Designing a minibinder against 7,8-dihydroneopterin aldolase

The starting design is a helical minibinder of 65 residues, set against 7,8-dihydroneopterin aldolase from Blastochloris. All structures and binding effects described here come from prediction, and none from laboratory measurement.

Target sequence: MSGHAGDRLFVTGLTLHAFHGCHAFEAKLGQRFVLDLVLELDLAAAAASDRLEDTASYDAIVEVARDAFCSRRFKLVEAAAGAVADALLAAFERLECVRVTVHKPNAPLEAVFADVGATLVRRRPQS

Starting binder sequence: MSAFERFVRRELPEKAEAILDAYRRVAEDGEDMDEEVVRFVNRLDPSLRDRFIRLLGIFLLEAQR

Predicted structure:
């Protein structure tokens, strides 16, 4: 299990409307969140074969992430990121590590900022 | 006048008084948002909706102080 260090698939800017947050108005109205996903897995077979079955499909990655992010409400973006990471690890057996960044650019804060959010990294447990 | 109130008057002038009356009651009296108001917000153009929701949230938090 070597020779693929740094191999990854990514989805950047996945934009979702969801209801996460600590405030009642957030639960009622929702807001836009943006997800960045980095999936570490061995891509050597896909790179050699040019076959779809040797990689992870982008549409499957997005479907899993969207469902995990939107299927329930969390108070914290950290918890929402964790749910997405856990779902991706569960859905893709070859996935060794996933990094999930959740952006909350319209957070109701009395401050001037471009973005706030959290990045969570989850690794598959060693056996 | 709050940033939310200025935004509503500038961007949504035809419904501004109705919108502002409804959300002042939410802020001051603790009333729930009704479904008609939620549907109105959900139909806004995406960039306008982002600004509306953010500024409304700040407005409601200020009222709790």
């Amino acid at each position: 299990m070597s020779g693929h260090a740094g191999d990854r698939l990514f989805v950047t800017g996945l934009t979702l409307h969801a209801f996460h947050g600590c405030h009642a108005f957030e639960a009622k109205l929702g807001q836009r969140f943006v997800l960045d996903l980095v999936l570490e897995l061995d891509l050597a077979a896909a790179a050699a074969s040019d076959r779809l079955e040797d990689t992870a499909s982008y549409d499957a990655i997005v479907e899993v992430a969207r469902d995990a992010f939107c299927s329930r409400r969390f108070k914290l973006v950290e918890a929402a990121a964790g749910a997405v990471a856990d779902a991706l690890l569960a859905a893709f057996e070859r996935l060794e590590c996933v990094r999930v960044t959740v952006h909350k650019p319209n957070a109701p804060l009395e401050a001037v900022f471009a973005d706030v959010g959290a990045t969570l990294v989850r690794r598959r447990p060693q056996s | 006048m709050s940033a939310f109130e200025r935004f509503v008057r500038r961007e949504l002038p035809e419904k501004a008084e109705a919108i502002l009356d409804a959300y002042r009651r939410v802020a001051e009296d603790g009333e729930d948002m009704d479904e008609e108001v939620v549907r109105f917000v959900n139909r806004l153009d995406p960039s306008l909706r982002d600004r509306f929701i953010r500024l409304l949230g700040i407005f409601l938090l200020e009222a709790q102080r």

The binder's fourth helix makes most of the contacts. Its Asp50, Arg54, Ile58 and Arg65 meet the target loop running from Asn106 to Phe113, while Ile53, Leu60 and Leu61 lie against a patch formed by target His23, Phe25 and Leu29. The third helix and nearby Met33 cover target Lys28 and Leu29. Each step alters the best design so far, called the incumbent. Residues belong to the binder unless identified as the target's.

1. Leu61 rests against target His23 and Phe25, and Glu62 sits near target Glu110. What do L61I and E62R do together? The modelled interface improves, and both are kept. Ile61 also reaches target Pro108, while Arg62 forms a salt bridge with target Glu110. Turning repulsion into attraction probably helps, though the added nonpolar contact may contribute too.

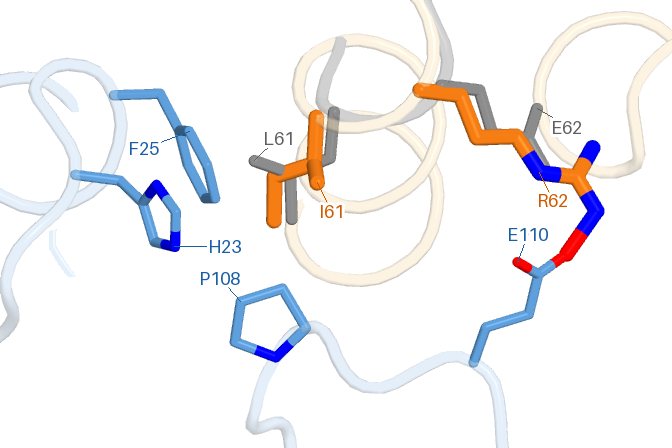
L61I and E62R beside target His23, Phe25, Pro108 and Glu110, with old side chains gray, new ones orange and target residues blue. The close-ups each come from a single predicted structure, whose polar contacts are dashed; the discussion ignores those that don't recur across predictions.

2. Asp50 forms a salt bridge with target Arg32 and a hydrogen bond with target Asn106, and Arg62 pairs with target Glu110. How do D50E and R62N fare? Predicted binding is essentially unchanged, so the incumbent stays. Glu50 preserves both interactions and Asn62 hydrogen-bonds to target Glu110, suggesting that a neutral partner may suffice there.

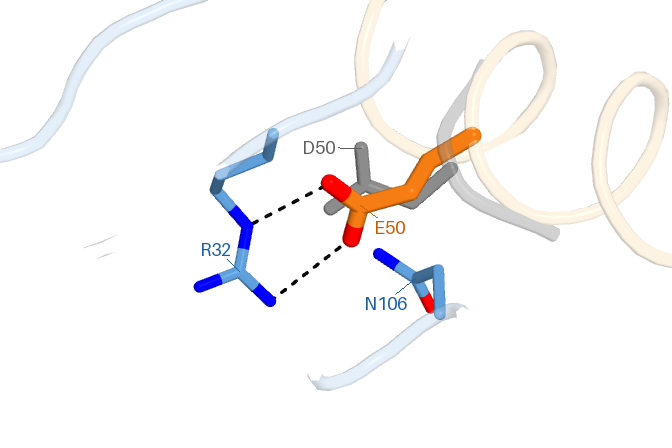
D50E with target Arg32 and Asn106.

3. Ile53 lies against target Leu29, Leu56 grazes it, and Glu36 has no lasting contact. What follows from E36D, I53V and L56V? The design ranks higher and becomes the incumbent. Val53 brushes target Gly30 and Gln31, Val56 still grazes target Leu29, and Asp36 stays clear. Smaller side chains may let the helix settle more comfortably, but no single substitution can be credited.

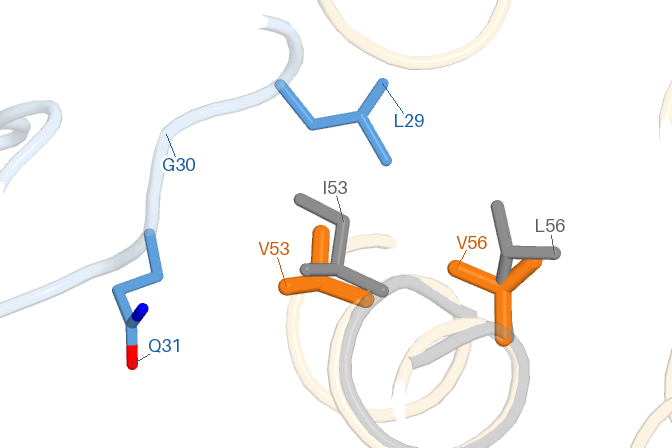
I53V and L56V near target Leu29, Gly30 and Gln31.

4. Met33 covers target Phe25, Lys28 and Leu29, whereas Glu14 and Asp45 lie off the interface. What is the effect of E14D, M33S and D45P? The variant is predicted to bind better, and all three carry forward. Ser33 retains only target Lys28, and Asp14 and Pro45 make no regular contact. The contacts do not explain the gain.

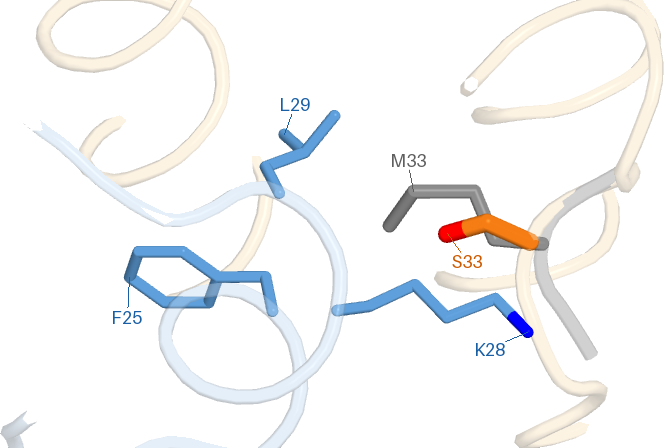
M33S with target Phe25, Lys28 and Leu29.

5. Val56 only skims target Leu29. What happens with V56F? Predicted binding is sharply reduced, and Val56 stays. Phe56 makes fuller contact with that leucine, but the ring probably needs more room than either valine or leucine did and disturbs the fit.

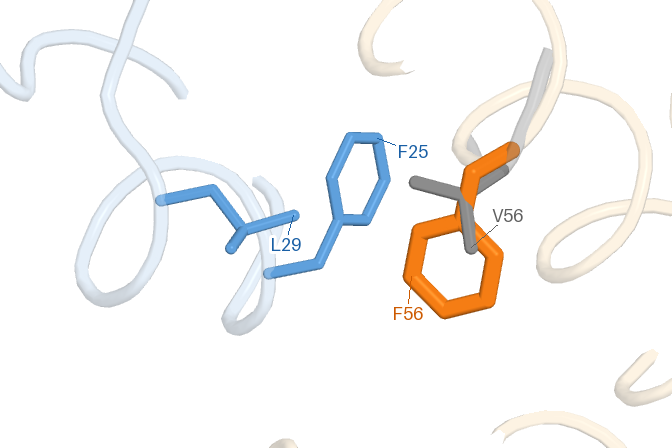
V56F with target Phe25 and Leu29.

6. Arg49 leans on target His17, Asn42 grazes target His17 and Leu29, and Ala18 is away from the interface. How does the combination A18L, N42A and R49M perform? It ranks far lower and is dropped. The binder can no longer be placed reliably. Losing arginine's polar tip is a possible cause, though this step cannot separate the three.

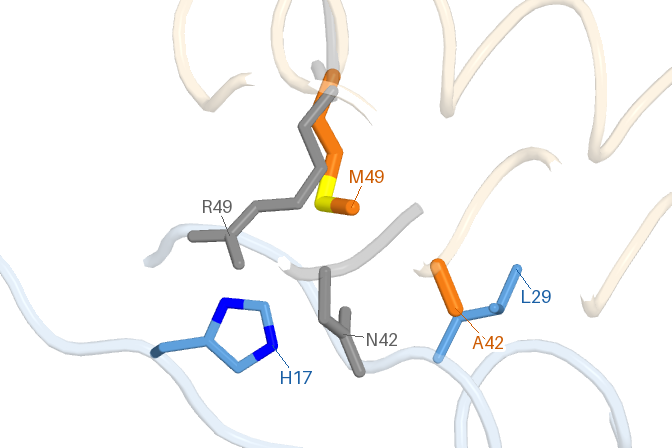
R49M and N42A near target His17 and Leu29.

7. Ser33 touches target Lys28, Val53 skims target Leu29, Gly30 and Gln31, and Gln64 has no regular partner. What comes of S33F, V53H and Q64R? The modelled interface deteriorates, and the incumbent stands. Phe33 covers target Phe25, Lys28 and Leu29, His53 makes only light contacts, and Arg64 finds no partner. Val41 loses target Leu29, hinting that the added bulk shifts the binder.

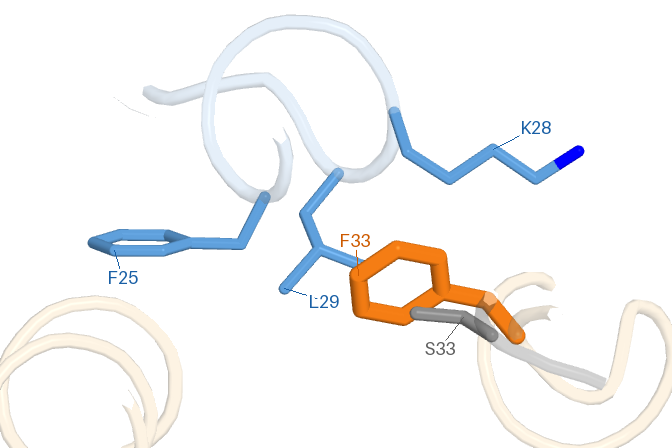
S33F with target Phe25, Lys28 and Leu29.

8. Gly57 lies close to target Phe25 and Pro108, Ile61 contacts both as well as target His23, and Arg65 pairs with target Glu110. What do G57E, I61N and R65H bring? The variant is predicted to bind far worse and is discarded. No dependable binding arrangement emerges. Polar groups probably suit this nonpolar patch poorly, and the Arg65 charge pair is also removed.

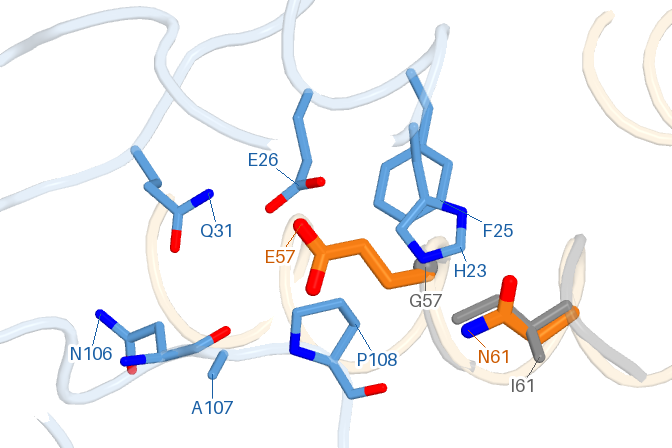
G57E and I61N laid onto the incumbent's pose, near target His23, Phe25 and Pro108.

9. With Ser33 against target Lys28, what does S33N do? It ranks about level, so serine remains. Asn33 only brushes the lysine, suggesting that this contact matters little.

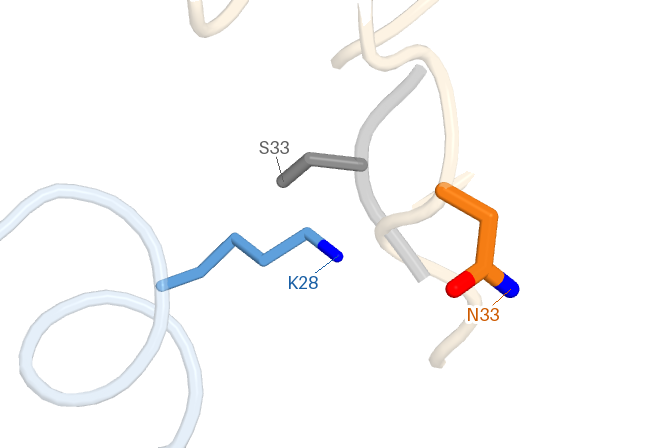
S33N beside target Lys28.

10. Phe52 grazes target Leu29, and Arg65 forms a salt bridge with target Glu110. How do F52Y and R65E compare with the incumbent? They are predicted to bind much more weakly and are rejected. Neither new residue holds a target contact. Glu65 may be repelled by target Glu110, and the tyrosine hydroxyl may upset the binder's own packing.

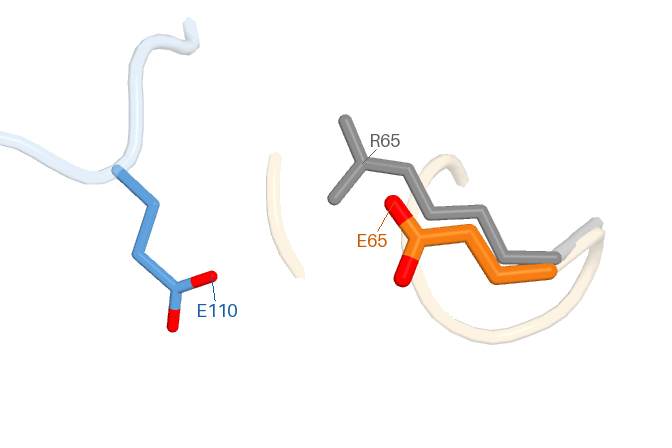
R65E with target Glu110.

11. Phe52 and Val53 both lightly touch target Leu29, with Val53 also near target Gly30 and Gln31. What results from F52G and V53T? The modelled interface deteriorates greatly, and neither is kept. Gly52 loses contact, Thr53 and Val37 settle against target Leu29 as Val38 leaves it, and Arg54 gains a hydrogen bond to the target Ala107 backbone. Glycine may loosen the helix and cause this rearrangement.

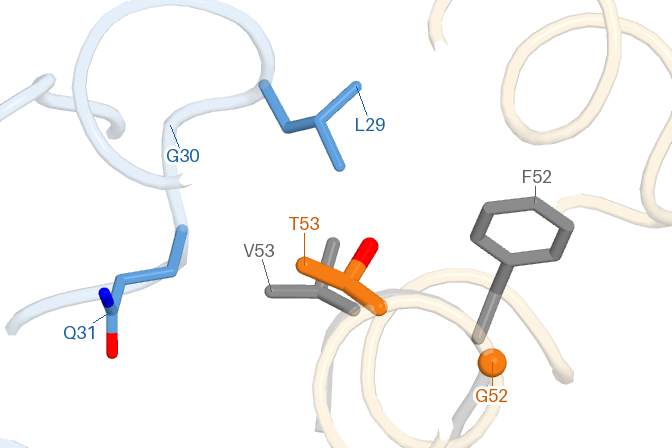
V53T and F52G near target Leu29, Gly30 and Gln31.

12. Val38 contacts target Leu29, Arg49 target His17, and Arg65 target Glu110. What about V38M, R49G and R65L? Predicted binding is greatly reduced, leaving the incumbent in place. The binder's position becomes uncertain. Lost arginine interactions, a more flexible helix or crowding by methionine could each be responsible.

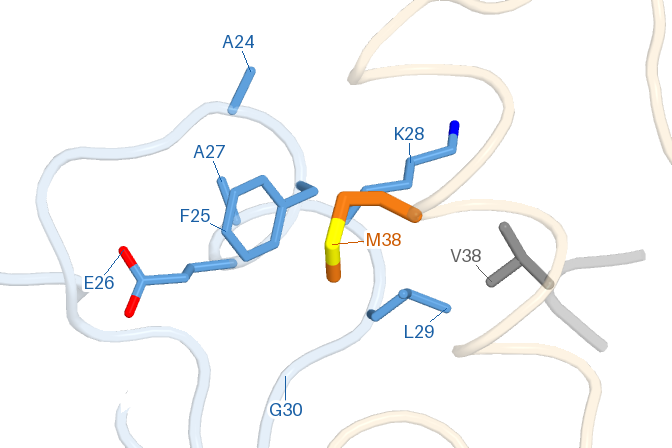
V38M laid onto the incumbent's pose, beside target residues Ala24 to Gly30.

13. Arg54 lies along target Asn106 and Phe113 and hydrogen-bonds to the backbone of target Leu109 and Ala111. Val38 meets target Leu29, and Arg65 target Glu110. Where do V38D, R54T and R65K lead? The design ranks much lower and is set aside. Thr54 bonds only to the target Asn106 backbone, Asp38 skims target Lys28 and Leu29, and Lys65 has no partner. Val41 also loses target Leu29, and Asp50 its hydrogen bond to target Asn106. Threonine is probably too short to span the loop, and aspartate is a poor match for leucine.

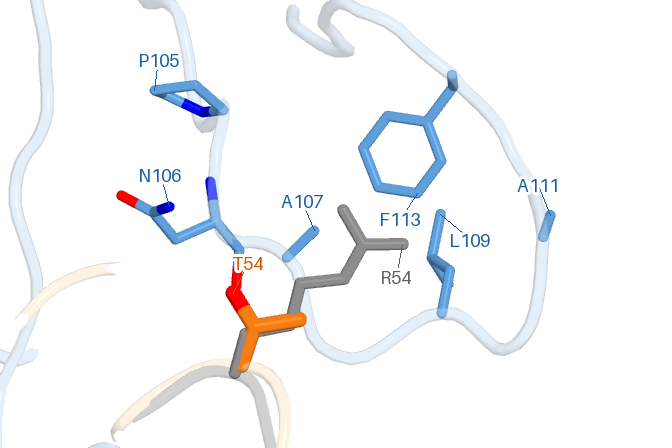
R54T with target Asn106, Leu109, Ala111 and Phe113.

14. Asp50 engages target Arg32 and Asn106, Arg54 grips the target loop, and Arg62 pairs with target Glu110. What happens under D50H, R54F and R62Y? The variant is predicted to bind far worse and is not retained. It yields no trustworthy placement. The rings probably cannot replace the charge pairs, and phenylalanine's side chain cannot donate Arg54's hydrogen bonds.

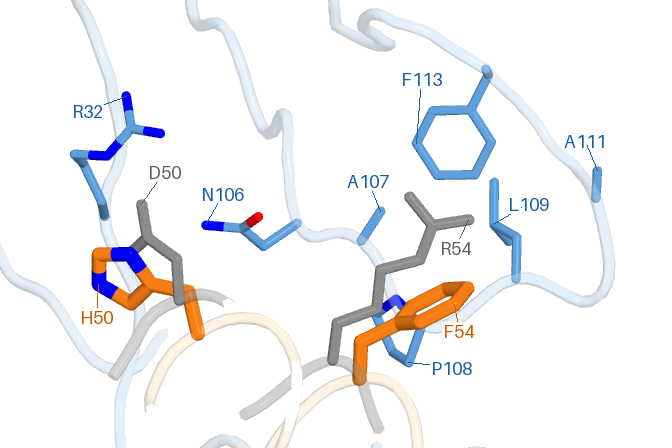
R54F and D50H near target Arg32, Asn106, Leu109, Ala111 and Phe113.

15. Arg49 rests on target His17, and Phe52 brushes target Leu29. What is the result of R49E and F52W? The modelled interface deteriorates severely, so the incumbent holds. The prediction settles on no clear binding mode. Either the charge reversal or the larger ring could be the cause.

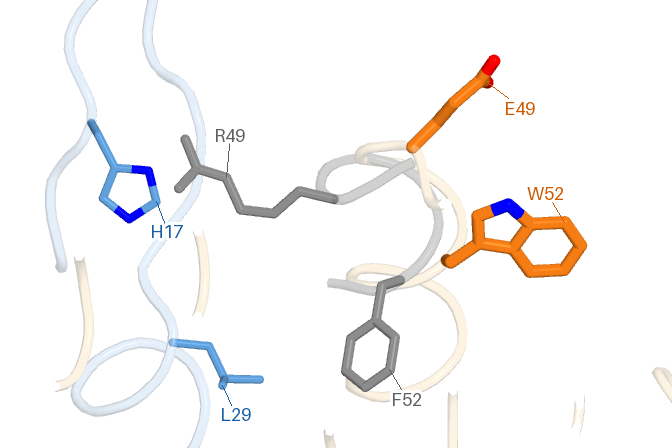
R49E and F52W with target His17 and Leu29.

16. Asn42 lightly touches target His17 and Leu29. What does N42A do alone? Predicted binding is improved, making this the incumbent. Ala42 withdraws from the target, and Arg49 gains a hydrogen bond to the target Leu29 backbone, perhaps because it has more room. The loss in step 6 therefore probably involves A18L or R49M.

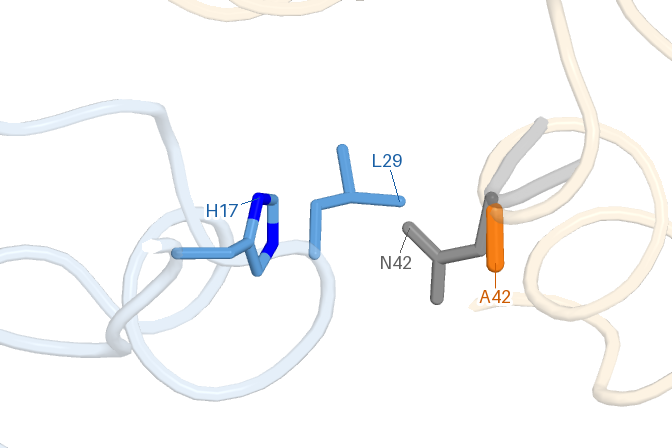
N42A near target His17 and Leu29.

17. Ala18, in the second helix, has no lasting target contact. How does A18E fare? Predicted binding is about the same, and alanine stays. Glu18 is likewise off the interface. This tolerance points toward R49M as the problem in step 6, although leucine at 18 is not tested alone.

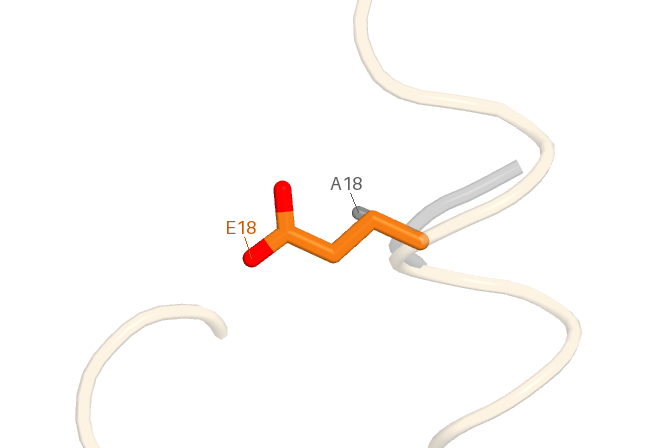
A18E, with no target residue close enough to draw.

18. Asp21 also lies away from the target. What does D21S change? The design ranks about equally and is not adopted. Ser21 makes no regular contact either, so the charge here appears unimportant.

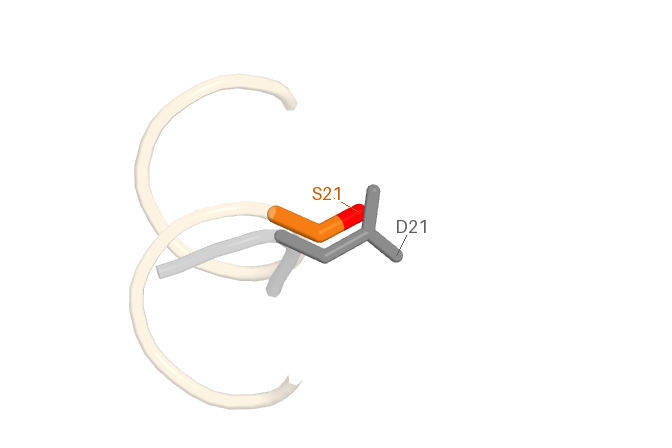
D21S, with no target residue within drawing range.

19. Asp21, Ser47 and Phe59 all lack persistent target contacts. What do D21S, S47R and F59Y do together? Predicted binding is effectively unchanged, and the incumbent remains. None of the new residues engages the target. Ser33 regains contact with target Lys28 while Arg49 loses its bond to the target Leu29 backbone, so that bond may not fully explain step 16.

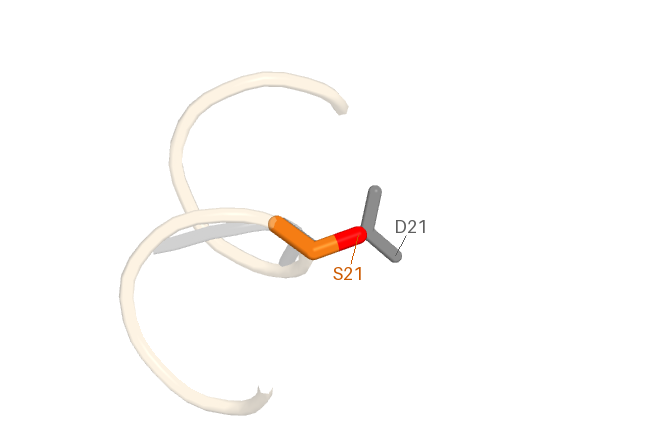
D21S, with no target residue near enough to show.

The best design is the one from step 16, carrying E14D, M33S, E36D, N42A, D45P, I53V, L56V, L61I and E62R. It ranks far higher than the start, and its interface is predicted with confidence.

Final binder sequence: MSAFERFVRRELPDKAEAILDAYRRVAEDGEDSDEDVVRFVARLPPSLRDRFVRLVGIFLIRAQR

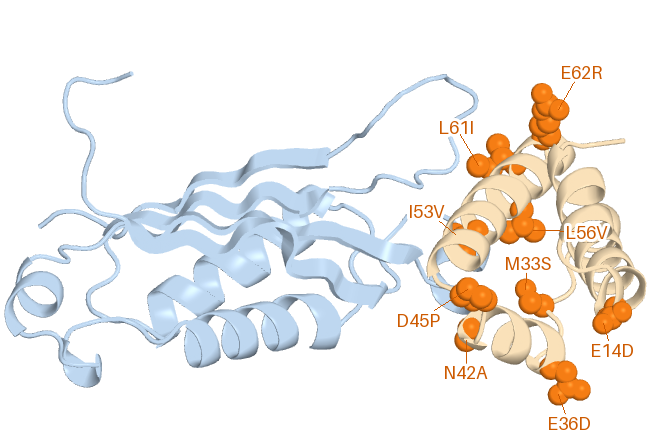
The final complex, with the target pale blue, the binder pale orange and side chains that differ from the start as orange spheres.

The predictions favor a binder that combines close nonpolar packing with well-placed polar side chains. Compact valines at 38, 41 and 53 surround target Leu29. Leu60 covers target Phe25, Ile61 bridges target His23, Phe25 and Pro108, and Ile58 lies along target Pro108 to Glu110. Small residues suit positions 42 and 56, and a small polar one suffices at 33.

Among the polar positions, the predictions favor Arg49 for target His17 and the Leu29 backbone, an acid at 50 for target Arg32 and Asn106, and Arg54 for the loop backbone. Target Glu110 is well served by arginine at 62, with asparagine apparently tolerated. Arg65 and Phe52 are best retained, although neither is among the final design's main contacts. Every variant replacing Arg49, Phe52, Arg54 or Arg65 ranks far lower, but always with other substitutions present.

The clearest thing to avoid is a bulky ring at 56. On less direct evidence, the predictions also disfavor acids facing target Glu110, charged or polar side chains at 38, 57 and 61, and new glycines within the fourth helix.